# Fitting a minibinder to a hemerythrin-like protein

How do you cover a helical surface where acids, bases, histidines and leucines all sit close together? That is the problem posed by this site on a bacterial hemerythrin-like domain-containing protein. Burying a nonpolar patch can pay, but nearby polar groups need partners to replace the water they lose.

Target sequence: MENPAPLVWNDSLITGVAEIDEQHHILVHILNEAGEKLSRGANLDDYEAITHELLSYALYHFETEEALMQEYGYAQDEAPDAHRHEAEHRSFTQQVLAVREQLKAGILTPPDSLMAFLNDWLLRHIMLTDKRLAAFILARRCKAPGSS

Starting binder: NNRLAIAAIALLMSLMEALFQAYKESYKKRKEEREENGEETEEGEEEEEEYEQAVYAYDRMYNRAQRALVRLLLLQ

Here is the predicted structure of the unmutated complex.
Amino acid sequence: MENPAPLVWNDSLITGVAEIDEQHHILVHILNEAGEKLSRGANLDDYEAITHELLSYALYHFETEEALMQEYGYAQDEAPDAHRHEAEHRSFTQQVLAVREQLKAGILTPPDSLMAFLNDWLLRHIMLTDKRLAAFILARRCKAPGSS
Amino acid sequence: NNRLAIAAIALLMSLMEALFQAYKESYKKRKEEREENGEETEEGEEEEEEYEQAVYAYDRMYNRAQRALVRLLLLQ
Repeated sequence: MENPAPLVWNDSLITGVAEIDEQHHILVHILNEAGEKLSRGANLDDYEAITHELLSYALYHFETEEALMQEYGYAQDEAPDAHRHEAEHRSFTQQVLAVREQLKAGILTPPDSLMAFLNDWLLRHIMLTDKRLAAFILARRCKAPGSS
Repeated sequence: NNRLAIAAIALLMSLMEALFQAYKESYKKRKEEREENGEETEEGEEEEEEYEQAVYAYDRMYNRAQRALVRLLLLQ
């Protein structure tokens, strides 16, 4: 079974909103360290620690993005996109919780399956969803009067 | 204790979801009736705006409750 390649931080991941970009970089680090640990043969305690750290930081990151959505009125101007964004956060959280429920039963999600899910989710969320929010924010920041 | 708080939040989230689903179904029926009757009124437009705000309020409340629940679960 082939492990997925680690995420490579690069300019294509940058949204232009500093808070979001800093937190995305940390999430990439968390996922890459998880992949490295799992590739060495992880036990139940390793899975518990990995998913604990991931959920803790992901929830903090989701909270940041949702606060920005509220600050800039994203739901008022882009309601379908705002709903989709919230639903993606909700679904990711539910899926990682499901992995943790299996851990309680002594069932380890195959490492390559878990890392493929996590890496694909993060890349798609950034590239398809977070960038829409970031573009919305940047447009609002750029519409300030030129001689403020 | 954490067990009681977890159970309470999980129950609240289930109730919020059930109530919101009923609301969504009611809204969809009223919208379909307006469209079948060819009615395009200011009251219909106001109801659509209210629905969109309710969806956002639900999304925010549910996601905040979910985060609180997960954070309690992670304290184990």

The binder is a 76-residue miniprotein that faces the target mainly with its second helix. Each mutant is compared with the parent sequence, meaning the best design up to that point. Every structure and binding effect described here is a computational prediction, not a measurement.

## Q66M+R71A

Predicted binding verdict for Q66M+R71A: much worsened. The mutant has no reliable modelled pose. In the parent, binder Gln66 hydrogen-bonds to the backbone of target Arg90, while binder Arg71 lies against target Leu59 and forms a salt bridge with Glu63. Neither replacement can make those polar interactions, though their separate costs are unknown.

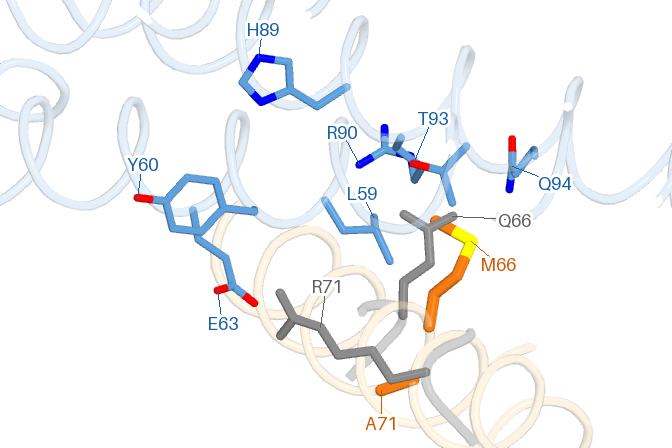
Q66M+R71A near target Leu59, Glu63, Arg90 and Thr93, with old side chains gray, new ones orange and target residues blue. The close-ups each come from a single predicted structure, whose polar contacts are dashed; a bond that most other predictions lack is treated as absent in the text.

## M13L+Y58W

M13L+Y58W is predicted to strengthen binding. Binder Tyr58 has no consistent contact, whereas Trp58 rests against target Arg90, plausibly because the larger ring can reach the arginine. Binder Glu52 also picks up target Ala79. Position 13, in the first helix, stays clear of the target, but an indirect contribution is possible. Both changes enter the parent sequence.

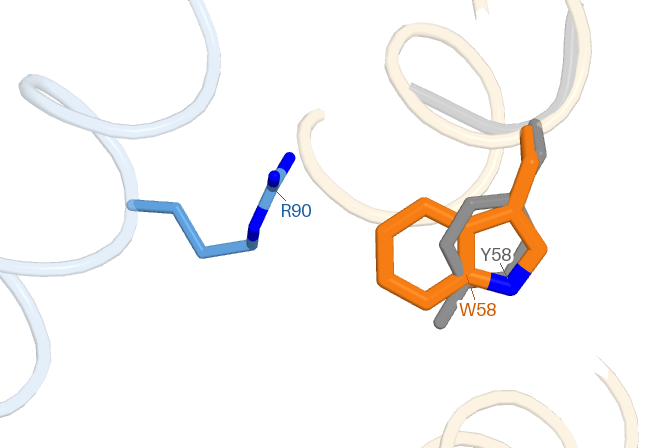
Y58W beside target Arg90.

## E52Y+V55A

E52Y+V55A is a predicted gain for binding. Where binder Glu52 touches only target Ala79, Tyr52 covers Ala79, Pro80 and His83, a good surface for an aromatic ring. Binder Ala55 keeps the valine's contact with target His83, and its smaller size may let the helix settle differently.

Binder Phe20 now reaches target His83, binder Gln53 bonds to the backbone of target Ala75, and binder Tyr56 meets target Met69. The binder gives up its Asn63 bond to target Glu66 and its Leu74 contact with target Ser56. Both changes are carried forward.

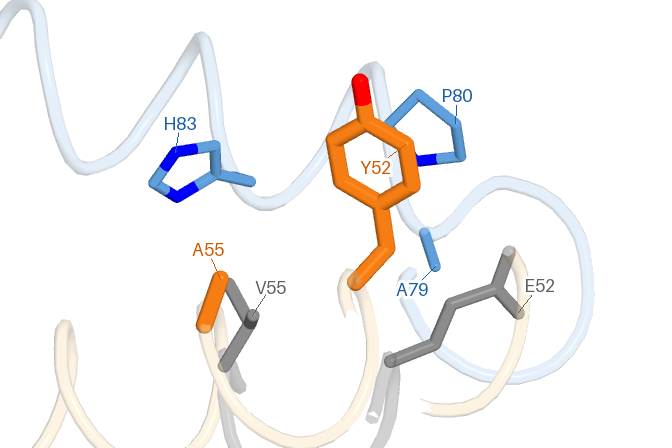
E52Y+V55A with target Ala79, Pro80 and His83.

## Y56K+L73E

For Y56K+L73E, computed affinity falls far below the parent's. Binder Tyr56 spans target Met69, Ala75, Ala82 and Glu86, while Lys56 keeps only Ala75 and adds a hydrogen bond to Gln76. Neighboring binder residues Gln53, Asp59 and Arg60 lose contacts too. Binder Glu73 forms salt bridges with target Arg100 and Lys104, where leucine only grazes the surface. Exposed ion pairs compete with water, so they may be poor compensation for the lost ring.

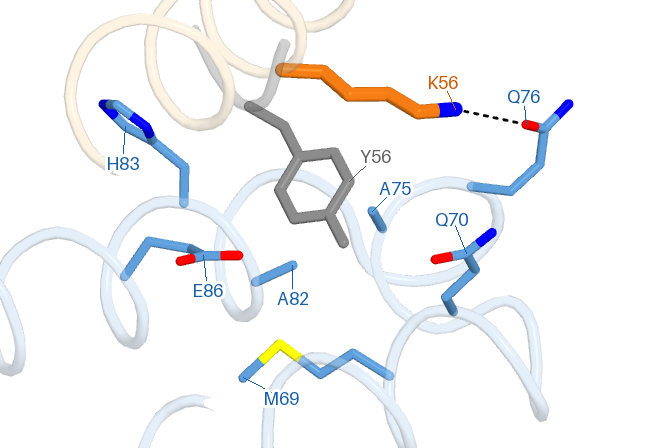
Y56K amid target Met69, Ala75, Gln76, Ala82 and Glu86.

## R60L+L74M

R60L+L74M is expected to bind about as well as the parent, which stays. Binder Leu60 trades the arginine's hydrogen bond with target Gln70 for contact with target Glu66. Binder Arg64 engages both residues, perhaps compensating. Binder Met74 preserves the leucine's packing against target His52 and Leu55, although the backbone bond to His52 goes.

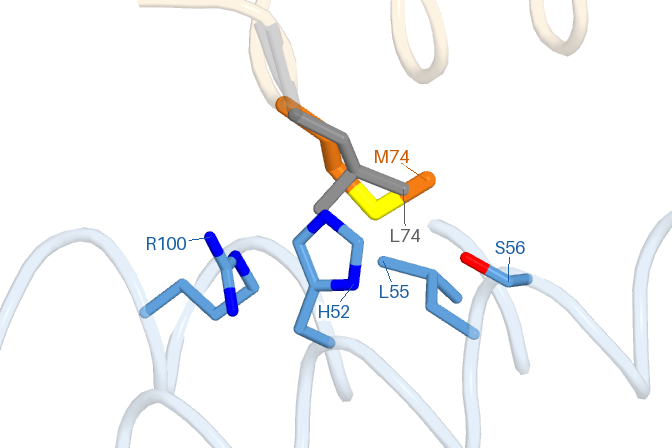
L74M near target His52, Leu55, Ser56 and Arg100.

## R67E+L73S

The predicted verdict on R67E+L73S is much worse binding, with no dependable pose. Binder Arg67 normally pairs with target Glu63 and Glu66, so a glutamate here probably brings repulsion. Binder Leu73 makes only glancing contact, which makes its replacement the less obvious suspect.

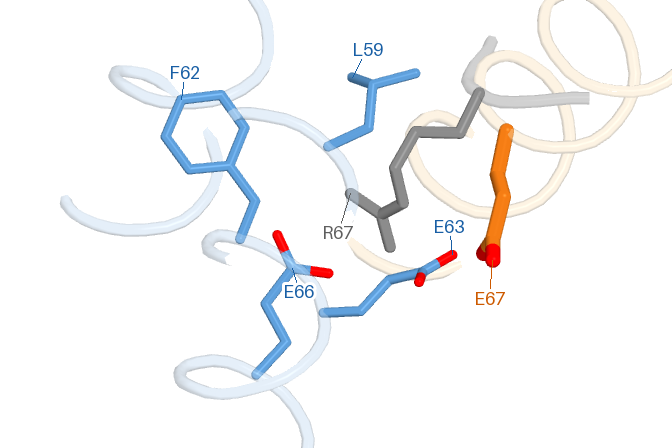
R67E overlaid on the parent's pose, near target Leu59, Glu63 and Glu66.

## Y52F+L74R

Y52F+L74R greatly weakens predicted binding. Binder Phe52 keeps the tyrosine's contacts. Binder Arg74, however, retains only target His52, losing Leu55 and Arg100. A positive charge seems ill suited to a spot bordered by leucine and arginine. Farther along the helix, binder Asn63 loses its bond to target Arg90.

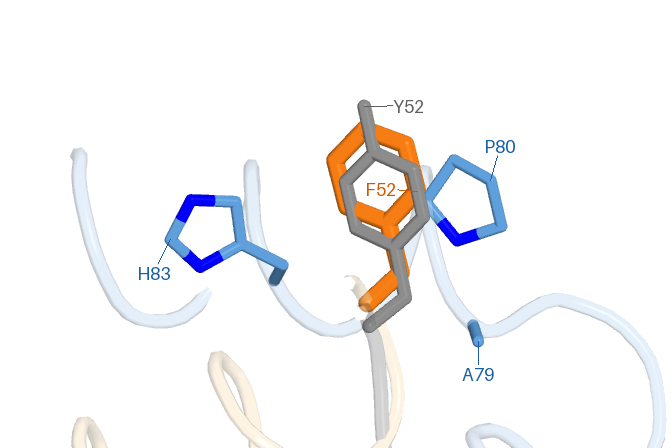
Y52F against target Ala79, Pro80 and His83.

## Y52F+Q53L

Y52F+Q53L is binding-neutral in the prediction and is not kept. Binder Phe52 again covers the same patch, and Leu53 replaces the glutamine's bond to the backbone of target Ala75 with packing against Ala79. The tyrosine hydroxyl looks dispensable, which points toward L74R as the problem in the previous mutant.

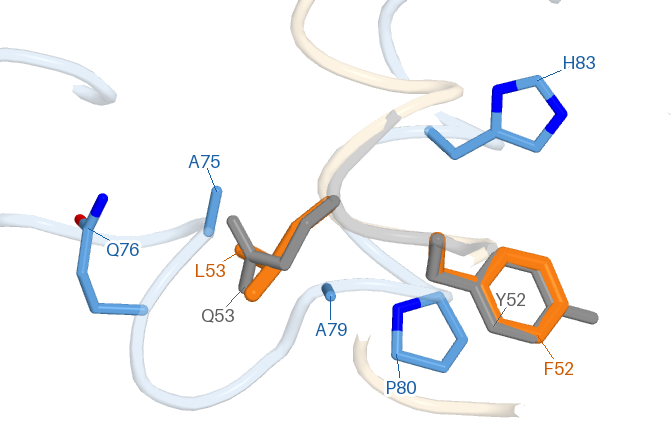
Y52F+Q53L with target Ala75, Ala79, Pro80 and His83.

## R34F+R60I

With R34F+R60I, modelled affinity shows no real departure from the parent, which is retained. Binder position 34 has no lasting target contact either way. Binder Ile60 leaves target Gln70 for Glu66 and Glu86, while binder Arg64 again pairs with target Glu66 and binder Tyr62 bonds to target Gln94. Once more, the arginine at binder position 60 appears replaceable.

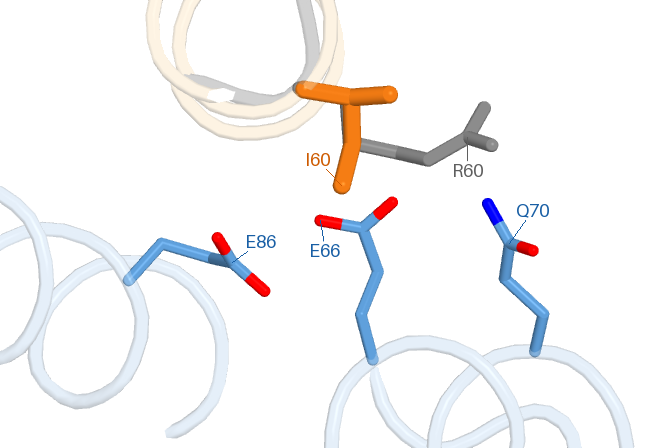
R60I near target Glu66, Gln70 and Glu86.

## Q66Y+L74T

Q66Y+L74T is predicted to be a weaker binder than the parent. Binder Tyr66 extends the glutamine's packing to target Gln94 and Leu97 but loses its bond to the Arg90 backbone. Binder Thr74 sits by target Leu97 and Arg100, leaving His52 and Leu55 to binder Leu75. That exchange suggests the helix end has shifted, and either change could be responsible.

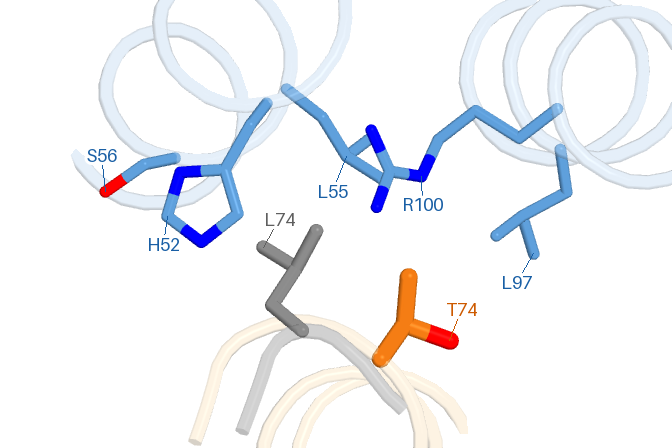
L74T among target His52, Leu55, Leu97 and Arg100.

## Y52F+L74H

Computed verdict for Y52F+L74H: binding is much worsened, and no trustworthy pose emerges. Since Y52F is tolerated alongside Q53L, suspicion falls on binder His74. Its rigid, polar ring may be a poor substitute for leucine against target His52 and Leu55.

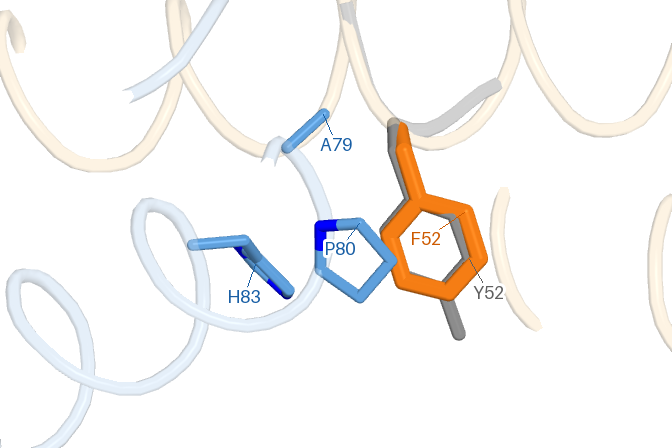
Y52F overlaid on the parent's pose, by target Ala79, Pro80 and His83.

## R60V+R67N

R60V+R67N leaves predicted binding essentially unchanged, so the parent stands. Binder Val60 lets go of target Gln70 and just brushes Glu86. Binder Asn67 gives up both of the arginine's salt bridges but still touches target Leu59 and hydrogen-bonds to Glu63. A neutral donor apparently suffices, which suggests that R67E introduces repulsion rather than merely removing attraction.

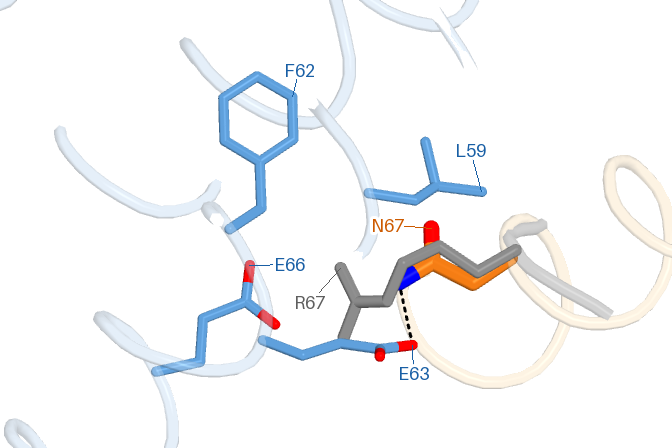
R67N with target Leu59, Glu63 and Glu66.

## R60K+Q66R

R60K+Q66R is a large predicted loss for binding, without a credible pose. Binder position 60 has accepted quite different side chains, so Arg66 is the likelier cause. It would put a long, positive side chain where the binder's glutamine nestles against target Arg90 and Thr93.

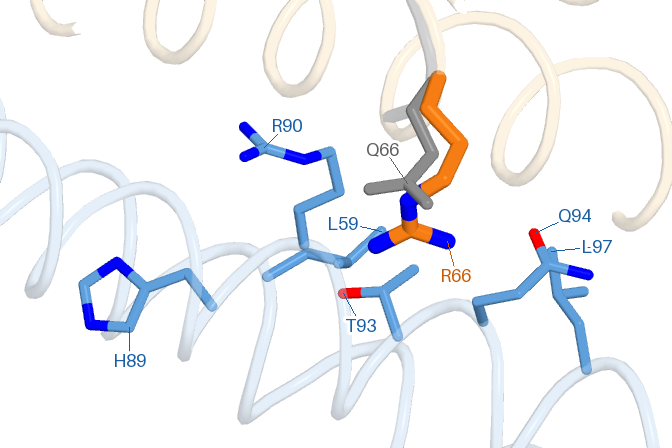
Q66R overlaid on the parent's pose, near target Arg90, Thr93 and Gln94.

## R64A+Q66E

Expected affinity for R64A+Q66E is level with the parent's, and neither change is adopted. Binder Arg64 has no stable contact to lose in the parent. Binder Glu66 gives up the glutamine's contacts with target Arg90 and Thr93 and hydrogen-bonds to Gln94. The original backbone bond therefore looks optional, and a polar side chain of similar size may be what matters.

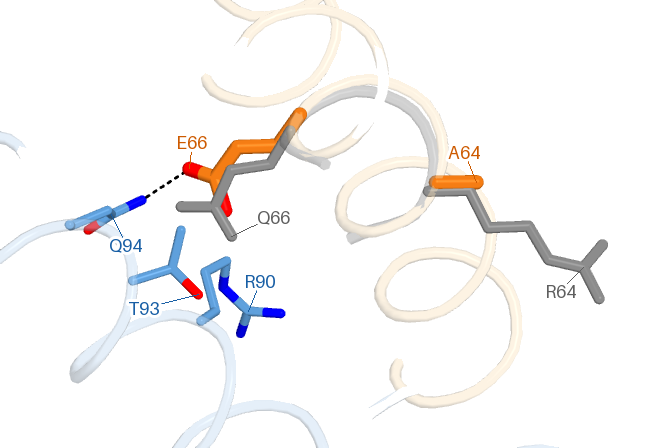
R64A+Q66E with target Arg90, Thr93 and Gln94.

## D59I+V70F

D59I+V70F is modelled as a far weaker binder than the parent, and its pose is uncertain. Binder Asp59 hydrogen-bonds to target His83 and forms a salt bridge with Arg90, and isoleucine can do neither. Binder Val70 fits among target Leu55, Leu59 and Leu97, where phenylalanine may be too bulky. Either could contribute.

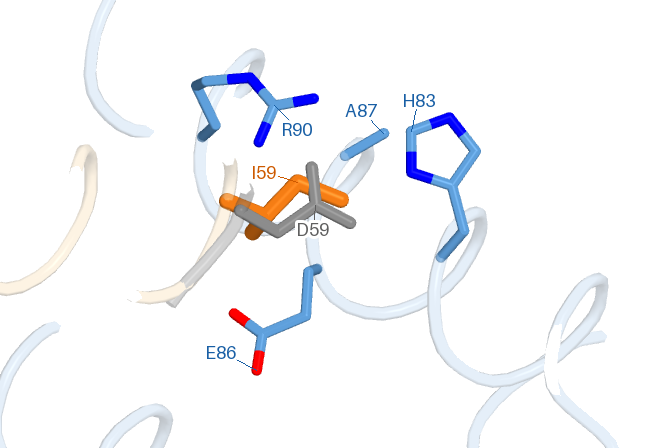
D59I overlaid on the parent's pose, near target His83, Glu86 and Arg90.

## F20A+V70F

The predicted verdict on F20A+V70F is worsened binding. Binder Ala20 loses the ring's contact with target His83, though that contact also disappears in the neutral R60V+R67N mutant. Binder Phe70 touches the same three leucines as valine, but binder Arg67, Arg71 and Leu74 each lose an interaction, as if the ring props the helix away. The steeper fall with D59I+V70F hints that binder Asp59 matters in its own right.

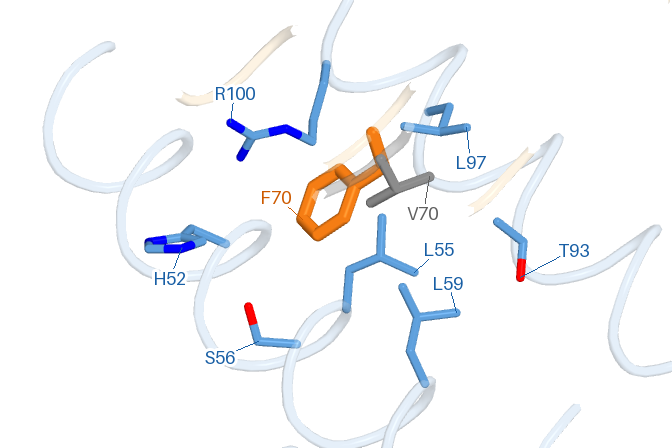
V70F among target Leu55, Leu59 and Leu97.

## What this target wants from a binder

The best design carries M13L+E52Y+V55A+Y58W. It is predicted to bind better than the start, with a confidently modelled interface.

Final binder: NNRLAIAAIALLLSLMEALFQAYKESYKKRKEEREENGEETEEGEEEEEEYYQAAYAWDRMYNRAQRALVRLLLLQ

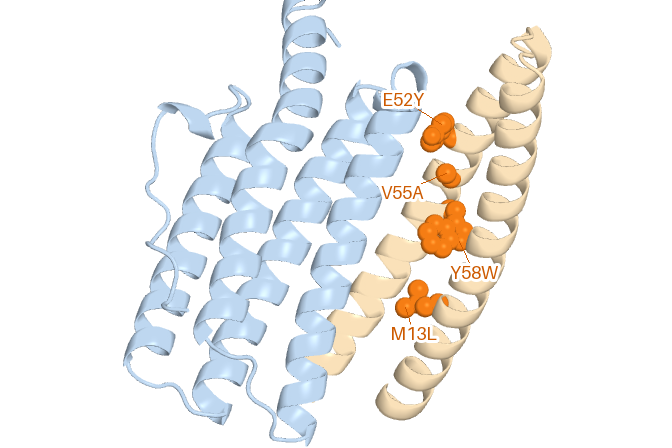
The final complex, with the target pale blue, the binder pale orange and side chains that differ from the start as orange spheres.

Because the changes come in pairs, these preferences are inferences. The predictions favor aromatic rings at binder position 52 against target Ala79, Pro80 and His83, at 56 over target Met69, Ala75 and Ala82, and at 58 against target Arg90, with a small alanine at 55.

In the polar middle, they favor keeping binder Asp59 and Asn63, which between them engage target His83, Glu86 and Arg90. Glutamine or glutamate suits binder position 66. Toward target Glu63, the binder does well with arginine or asparagine at 67 and arginine at 71.

The target's leucine patch appears to prefer valine at binder position 70 and leucine or methionine at 74. Binder position 60 tolerates several aliphatic replacements.

The predictions argue against lysine at binder position 56, isoleucine at 59, arginine and perhaps methionine or tyrosine at 66, an acid at 67, a bulky ring at 70, and polar or charged side chains at 74.